Designing a minibinder against a bacterial YfhL family ferredoxin

The target is a YfhL family 4Fe-4S dicluster ferredoxin from bacteria, or possibly one domain of it.

Target sequence: MALKITDTCINCDVCEPVCPNDAIYEGELIYEIDPKLCTECVGHFDKPQCQVVCPVECIPWDDDYQETQEELMAKSKRLQEERDAQDKEHDKEQDEDDD

Starting minibinder: PSEEDRKLIKLYTKAMDTMADKLEDMKKNEADPKYVDFIERLYKKARRKFKKEIKELLKRIANQ

Backbone model:
Amino acid sequence: MALKITDTCINCDVCEPVCPNDAIYEGELIYEIDPKLCTECVGHFDKPQCQVVCPVECIPWDDDYQETQEELMAKSKRLQEERDAQDKEHDKEQDEDDD
Amino acid sequence: PSEEDRKLIKLYTKAMDTMADKLEDMKKNEADPKYVDFIERLYKKARRKFKKEIKELLKRIANQ
């Protein structure tokens, strides 16, 4: 993940709802990004939406760039496959109950 | 002290100005008006929160 939230975050609550992978959560003091879930919005948007919308610009690029566009797209597809598998498991449980 | 309170007021005010600029840019460049409306609603909530914080800080400064 090449994005980070800095301590200038003022908890305006706008970055969390725009994340397509729900990677942003409220930490003890400021919002935080889960690097396992963040794709930099690859697969959904051309630019990271949390960075675009932040009014204090507290979500800069991290100089330690860790992931390529190809890696981020693969991550996005993997996360979508995991969501689809969870939905199939849920659907199976519901069908059994309906029987 | 009051200097930190005044810095926070400036920070909240600048943040609200930035939200207005970002929203205007989105309207000029964004194709999906539903997404723009969603962001506008988020910004309205944030502006309300910031205005409350500013009022509290101004009371603290006035009481010094």
């Amino acid at each position: 993940m090449a994005l980070k939230i800095t301590d200038t975050c003022i908890n305006c609550d706008v970055c969390e709802p725009v994340c397509p992978n729900d990677a942003i959560y409220e930490g003890e003091l400021i919002y935080e990004i889960d690097p396992k879930l963040c794709t930099e919005c690859v697969g959904h948007f051309d630019k990271p939406q949390c960075q675009v919308v932040c009014p204090v610009e507290c979500i800069p690029w991290d100089d330690d760039y860790q992931e390529t566009q190809e890696e981020l797209m693969a991550k996005s597809k993997r996360l979508q496959e995991e969501r689809d598998a969870q939905d199939k498991e849920h659907d199976k449980e519901q069908d059994e109950d309906d029987d | 002290p009051s200097e930190e309170d005044r810095k926070l007021i400036k920070l909240y005010t600048k943040a609200m100005d930035t939200m207005a600029d970002k929203l205007e840019d989105m309207k000029k460049n964004e194709a999906d008006p539903k997404y723009v409306d969603f962001i506008e609603r988020l910004y309205k909530k944030a502006r309300r929160k910031f205005k409350k914080e500013i009022k509290e800080l101004l009371k603290r400064i006035a009481n010094q």

All the structures and binding outcomes here come from computation, and none has been measured.

The first round makes the swap Y35R, in the binder's second helix, and predicted affinity is essentially unchanged. Tyr35 lies against the target's Phe45 and Gln49 and hydrogen-bonds to the glutamine. Arginine does the same, presumably because it too offers a long, partly flat side chain with a polar end. The starting sequence remains the working design.

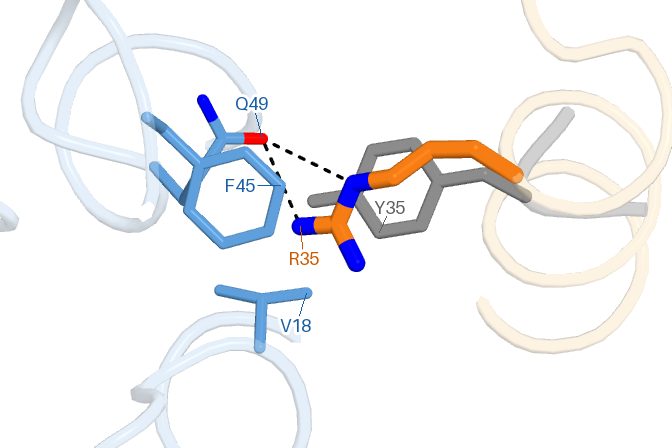
Y35R beside the target's Val18, Phe45 and Gln49, with the old side chain in gray, the new one in orange and target residues in blue. Each close-up shows one of several predicted models, with close polar atoms joined by dashes; a bond that most other predictions lack is treated as absent in the text.

Next comes K7R/K14R/D17R, along the first helix, and the calculation shows no real preference. None of these positions keeps a contact with the target, before or after. The target is acidic overall, so added positive charge might seem useful, but placed here it brings no predicted benefit. The swaps are dropped.

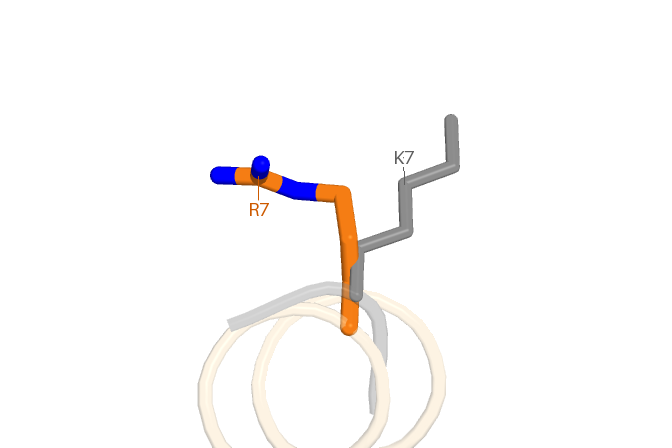
K7R, with no target residue near enough to be drawn.

Round three, T18V, leaves predicted binding about where it was. The binder's Thr18, in the first helix, rests against the target's Pro55. Valine has nearly the same shape, with a methyl in place of the hydroxyl, and keeps that contact, which suggests the hydroxyl contributes little. Elsewhere, the binder's Phe38 picks up the target's Val18, to no evident advantage. Threonine stays.

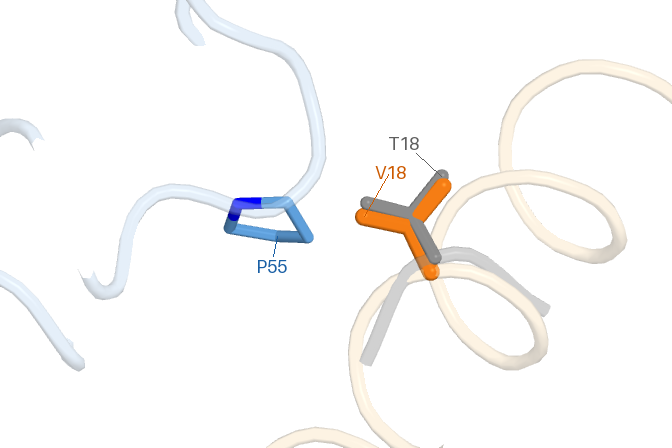
T18V next to the target's Pro55.

K22Y/F38Q, one swap in each helix, is predicted to impair binding. The binder's Lys22 hydrogen-bonds to the backbone of the target's Val52 and lies along Val53. Tyrosine touches both valines but loses the bond. At binder position 38, glutamine trades the phenyl ring's packing against the target's Pro17 for a hydrogen bond to that proline's backbone. The binder's Leu11 also reaches the target's Val56. Either the lost bond or the lost ring could account for the decline, and neither swap is kept.

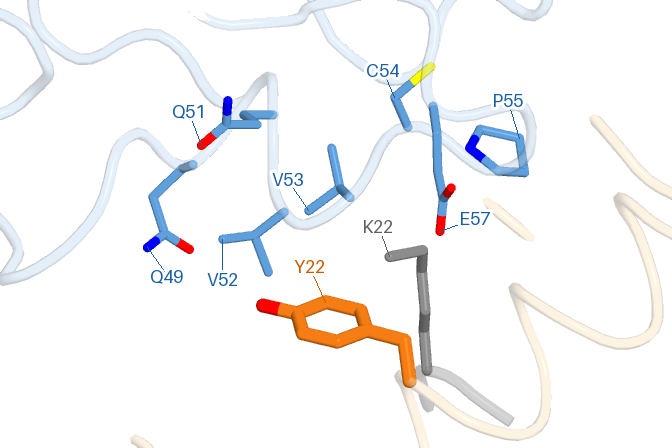
K22Y among the target's Val52, Val53, Pro55 and Glu57.

With A31V/A46S/F50L, predicted affinity is higher. In the binder's second helix, Ala46 only grazes the target's Cys12 and Val14, whereas serine hydrogen-bonds to the Cys12 backbone. One turn along, Phe50 contacts the target's Ile10 and Cys12, and the smaller leucine keeps only Ile10. Binder position 31, in the loop between the helices, stays clear of the target with either residue. The new hydrogen bond is an attractive explanation, since a small hydroxyl can reach a backbone group in a tight space, but the three swaps arrive together and share the credit. All enter the working design.

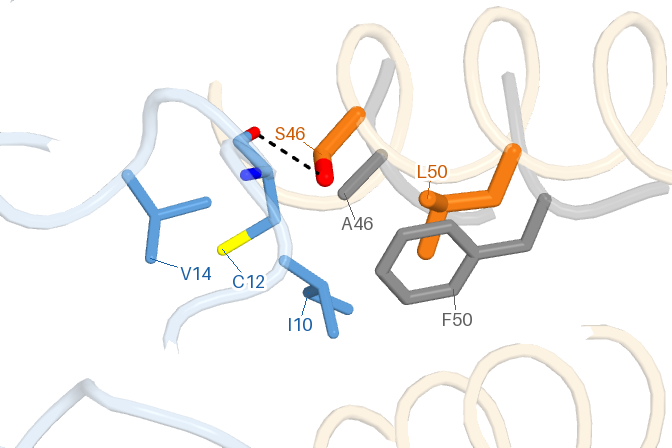
F50L and A46S facing the target's Ile10, Cys12 and Val14.

Round six tries K22N/L42K/L50M, and the result is a predicted loss. Asparagine is shorter than the binder's Lys22 and merely brushes the target's Val52, Val53 and Cys54, without the backbone hydrogen bond. Lysine at binder position 42 still meets the target's Pro17, as leucine does, but brings a charge to a nonpolar contact. Met50 has only a glancing touch on the target's Ile10, where Leu50 sits firmly. The binder's Ile39 gains the target's Val53, apparently too little to compensate. With several plausible culprits, the set is discarded.

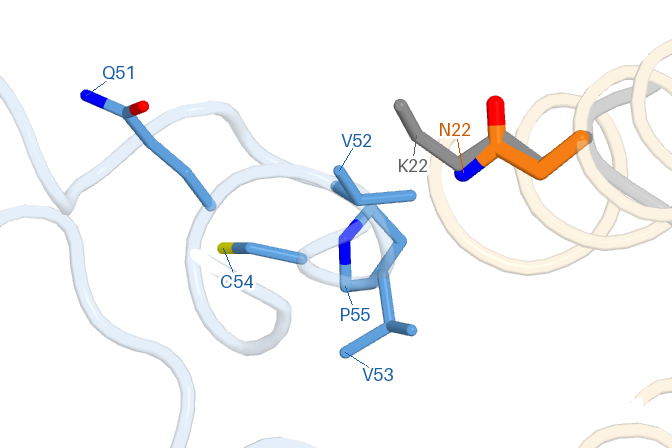
K22N near the target's Val52, Val53 and Cys54.

K10R/L11I, a neighboring pair in the first helix, is favored by the calculation. Binder position 10 makes no lasting target contact as lysine or arginine. Leu11, which touches the target's Ile10 in the starting design, has no stable contact in the working design, and isoleucine there only skims Ile10. So small a difference does not really explain the gain. Both swaps are carried forward.

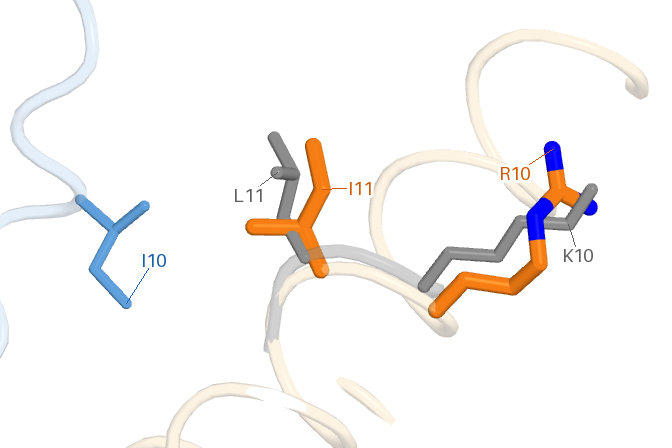
L11I and K10R, with the target's Ile10.

The Y35F/L42F variant is predicted to bind worse. Without its hydroxyl, binder residue 35 can no longer hydrogen-bond to the target's Gln49, though the ring still lies against Gln49 and Phe45 and now also meets Val18. Phe42 contacts the target's Pro17 just as leucine does. The binder's Phe38 and Ile39 gain the target's Val18 and Val53, respectively, so added nonpolar contact is evidently not enough. The missing bond may matter, since the tolerated arginine preserves it, but extra bulk at position 42 could equally be responsible. The working design keeps Tyr35 and Leu42.

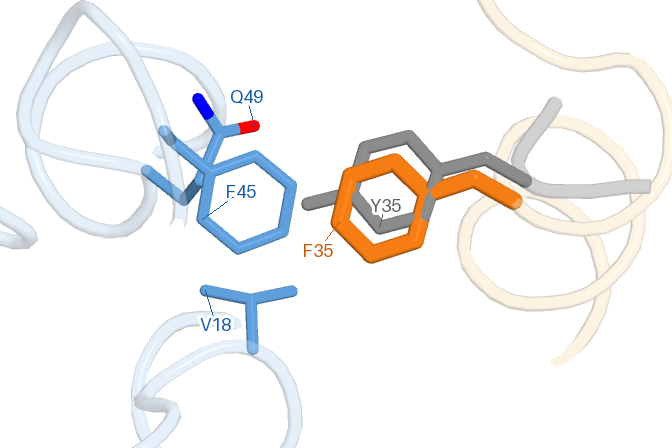
Y35F against the target's Val18, Phe45 and Gln49.

Round nine takes K22Y alone, and predicted affinity is much lower. The tyrosine stays against the target's Val53 and finds a hydrogen bond to Glu57, but gives up the one to the Val52 backbone. Here the loss belongs to a single swap. All the variants so far that replace the binder's Lys22 lack that backbone bond and are disfavored, so I infer that lysine's flexible reach and charged amine suit this spot, perhaps helped by the acidic surroundings. Lys22 is retained.

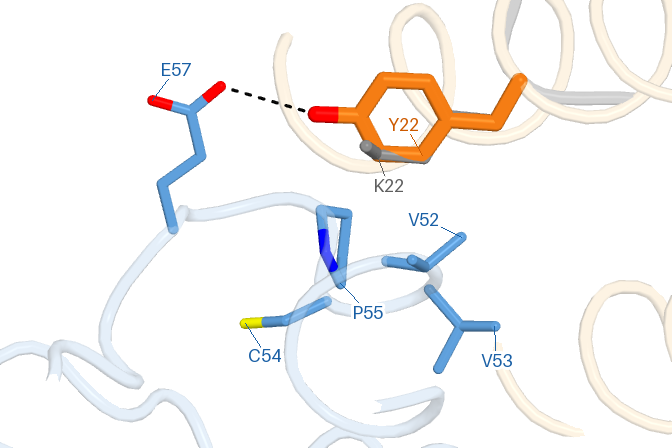
K22Y with the target's Val52, Val53 and Glu57.

F38L, also on its own, gives a large predicted loss. Both side chains contact the target's Pro17, so the identity of the partner does not explain the result. A reasonable inference is that the broad face of an aromatic ring covers the proline in a way that branched leucine cannot, ring-against-proline stacking being a common favorable arrangement in proteins. The swap is rejected.

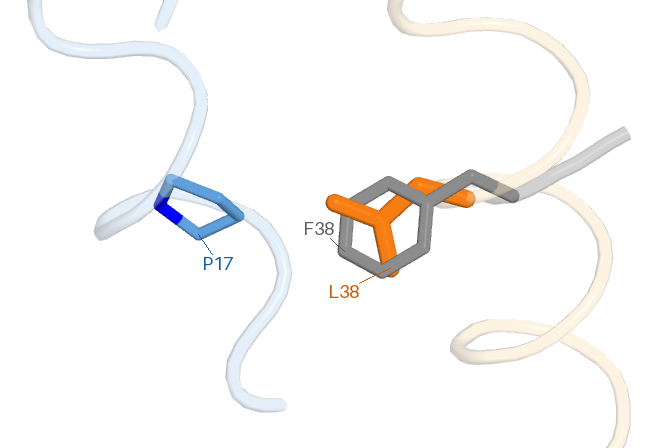
F38L at the target's Pro17, with the old binder laid onto the new pose.

The calculation strongly disfavors A15V/F38I. The binder's Ala15, in the first helix, sits against the target's Pro55, and valine extends to Val56 as well. Ile38 still touches the target's Pro17, but the binder as a whole moves. Its Tyr12 leaves the target's Ile10, and its Tyr35 loses both Phe45 and the hydrogen bond to Gln49. In exchange, Tyr35 meets the target's Val18, and the binder's Ile39 meets Val14 and Val18. Valine may be too large for a close approach at position 15, although losing the ring at 38 could suffice, given the leucine result. Neither is adopted.

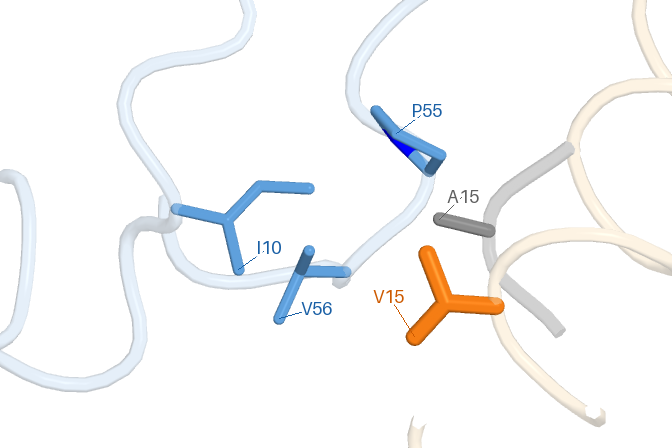
A15V beside the target's Ile10, Pro55 and Val56.

In round twelve, A15I/F38V/L42I is predicted to bind far worse. The calculation cannot place this binder on the target with confidence, so there are no new contacts to interpret. In the working design, Ala15 meets the target's Pro55, while Phe38 and Leu42 share Pro17. The swaps disturb both sites at once, and all introduce beta-branched side chains, which are bulky near the backbone and less comfortable in helices. Any of this could contribute, and the working design stands.

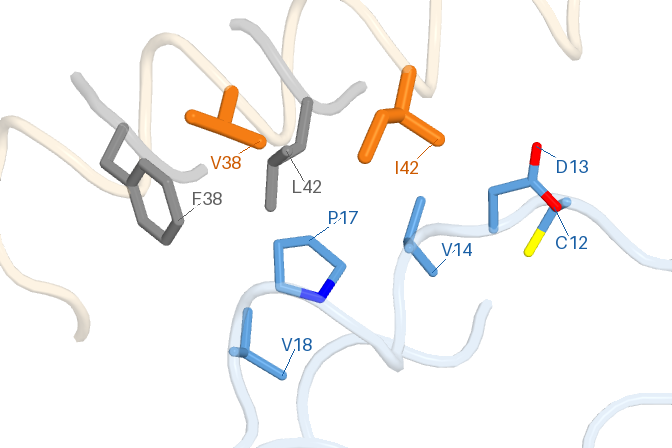
L42I and F38V, with the target's Val14, Pro17 and Val18 among the residues drawn.

S2I/K34A/R60S makes no appreciable difference to predicted binding. Binder position 2 begins the first helix, and positions 34 and 60 lie toward opposite ends of the second. Neither the old nor the new residues engage the target, which is consistent with the indifference to losing some positive charge. These swaps are left behind.

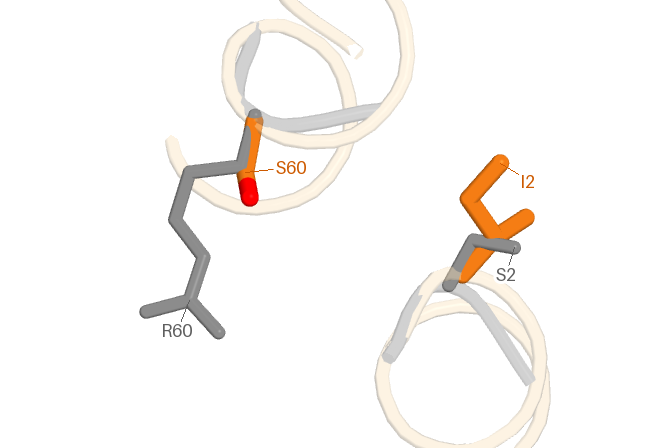
S2I and R60S, with no target residue close enough to show.

P1S, at the binder's amino terminus, is predicted to improve binding. Neither proline nor serine holds a contact with the target, so the interface offers no explanation. Serine often caps the start of a helix and might settle the one that follows, but that is conjecture. Ser1 joins the working design.

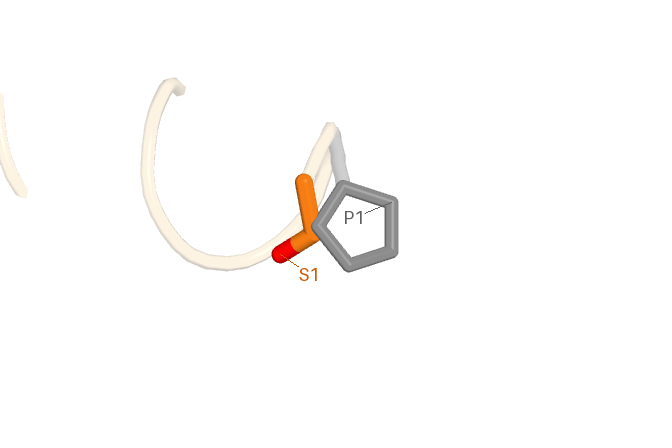
P1S, with no target residue within drawing range.

For M19Y/F38Y, predicted affinity falls sharply. The tyrosines keep the partners of the residues they replace, the target's Pro55 for binder position 19 and Pro17 for position 38, but the binder sits differently. Its Thr18 exchanges packing against Pro55 for a hydrogen bond to that residue's backbone, its Lys22 bonds to the backbone of the target's Cys54, and its Met26 reaches Val53. Meanwhile the binder's Tyr35 loses the target's Phe45 and the bond to Gln49, as it does with A15V/F38I. The new contacts apparently do not make up for the displacement, and the pair is dropped.

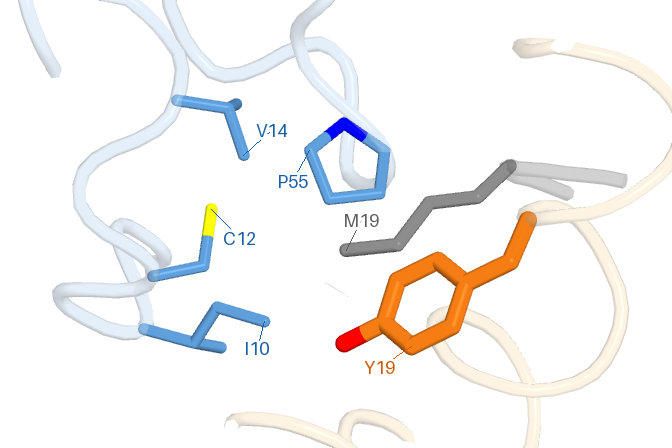
M19Y with the target's Ile10, Cys12, Val14 and Pro55.

Round sixteen tests F38Y alone, and predicted affinity holds about level. The binder's Tyr38 hydrogen-bonds to the backbone of the target's Pro17, in place of phenylalanine's packing contact, and its Ile39 gains the target's Val53. Tolerance of tyrosine but not leucine fits a preference for an aromatic side chain here, though not necessarily for stacking as such. It also points to M19Y, alone or in combination, as the source of the previous loss, perhaps because a rigid ring fits poorly where flexible methionine meets the target's Pro55. With nothing gained, Phe38 stays.

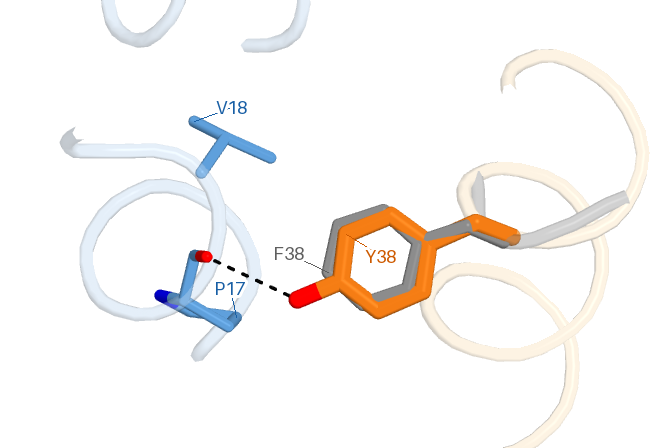
F38Y next to the target's Pro17 and Val18.

K28R/K44T is neither favored nor disfavored. Binder position 28 lies late in the first helix and position 44 partway along the second, and both remain out of regular contact with the target. Keeping the charge at one and removing it at the other leaves the calculation unmoved, so both lysines remain.

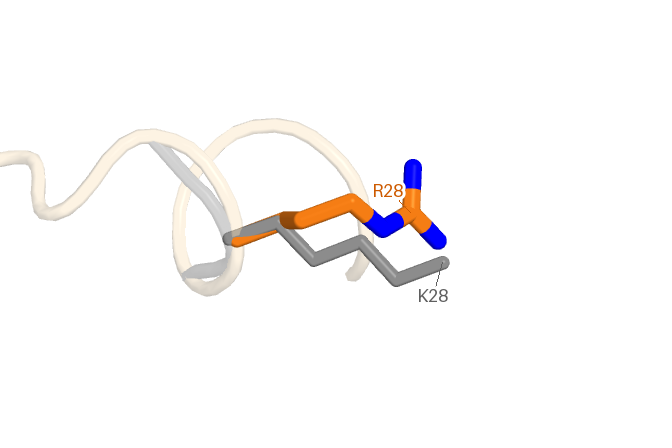
K28R, with no target residue nearby to draw.

K14R, now by itself, produces no notable predicted change. Although it is next in sequence to the binder's Ala15, this position has no consistent target partner with either basic side chain. That agrees with round two, and the swap is again set aside.

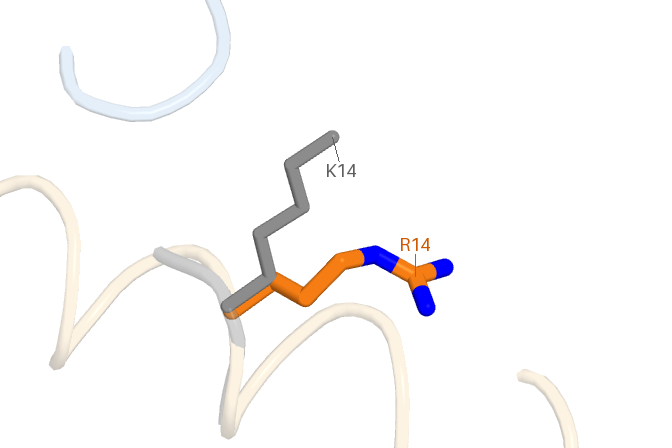
K14R, too far from the target for any of its residues to be drawn.

With D25A, the binder is predicted to bind about as well as before. Its Asp25 lies a helical turn beyond Lys22, yet neither aspartate nor alanine engages the target. Removing a negative charge and adding a good helix former brings no computed advantage, and the swap is not taken.

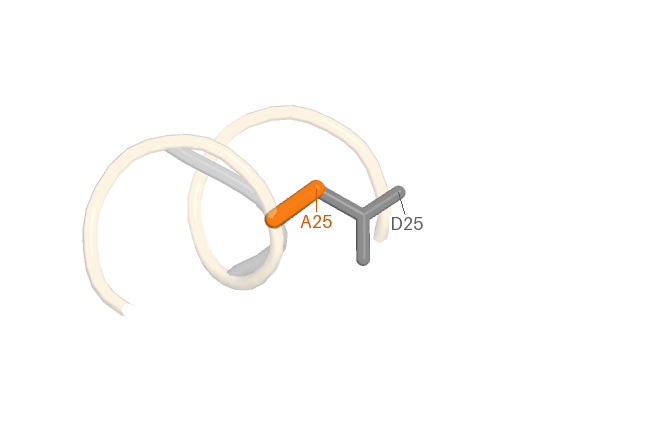
D25A, with no target residue close enough to appear.

The best design overall is therefore the working design from round fourteen, which carries P1S/K10R/L11I/A31V/A46S/F50L. Its predicted affinity is much higher than that of the start, and its interface is modelled with confidence.

Final minibinder: SSEEDRKLIRIYTKAMDTMADKLEDMKKNEVDPKYVDFIERLYKKSRRKLKKEIKELLKRIANQ

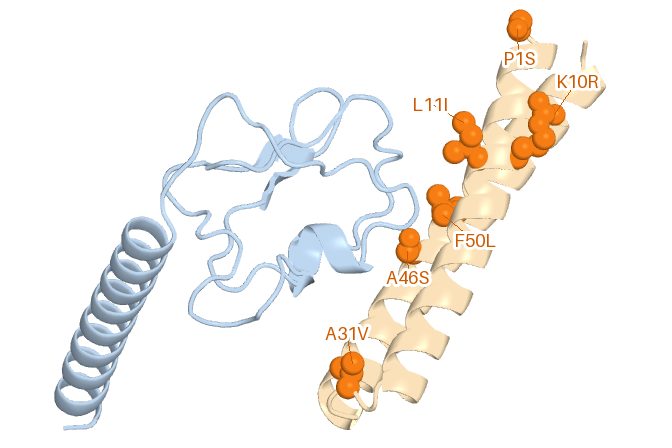
The whole final complex, with the target in pale blue, the binder in pale orange and the side chains that differ from the start as orange spheres.

Against this target, the predictions favor two helices that fit closely over a largely nonpolar surface and hydrogen-bond to its exposed backbone. On the binder's first helix, Tyr12 covers the target's Ile10, while Ala15, Thr18 and Met19 gather around Pro55. Valine serves as well as threonine at 18, but positions 15 and 19 are best left as they are, since larger residues there appear only in strongly disfavored combinations. Position 22 favors lysine, which reaches the backbone of the target's Val52 while lying along Val53.

On the second helix, the calculation accepts tyrosine or arginine at 35, each able to rest against the target's Phe45 and hydrogen-bond to Gln49. Beside the target's Pro17, it prefers an aromatic residue at 38, with leucine the best-supported choice at 42. The binder's Tyr43 contacts the target's Val14 and bonds to the Val53 backbone, and its Lys49 bonds to the Asn11 backbone and forms a salt bridge with Asp13, though neither position is varied here. Serine at 46, bonded to the target's Cys12 backbone, and leucine at 50, against Ile10, are favored as part of one set.

The predictions argue against replacing the binder's Lys22, putting an aliphatic residue at 38, or accepting new contacts that pull Tyr35 away from the target's Phe45 and Gln49. Charge changes away from the interface offer little, while the predicted gains from P1S and K10R/L11I show that some useful swaps cannot be read from the contacts.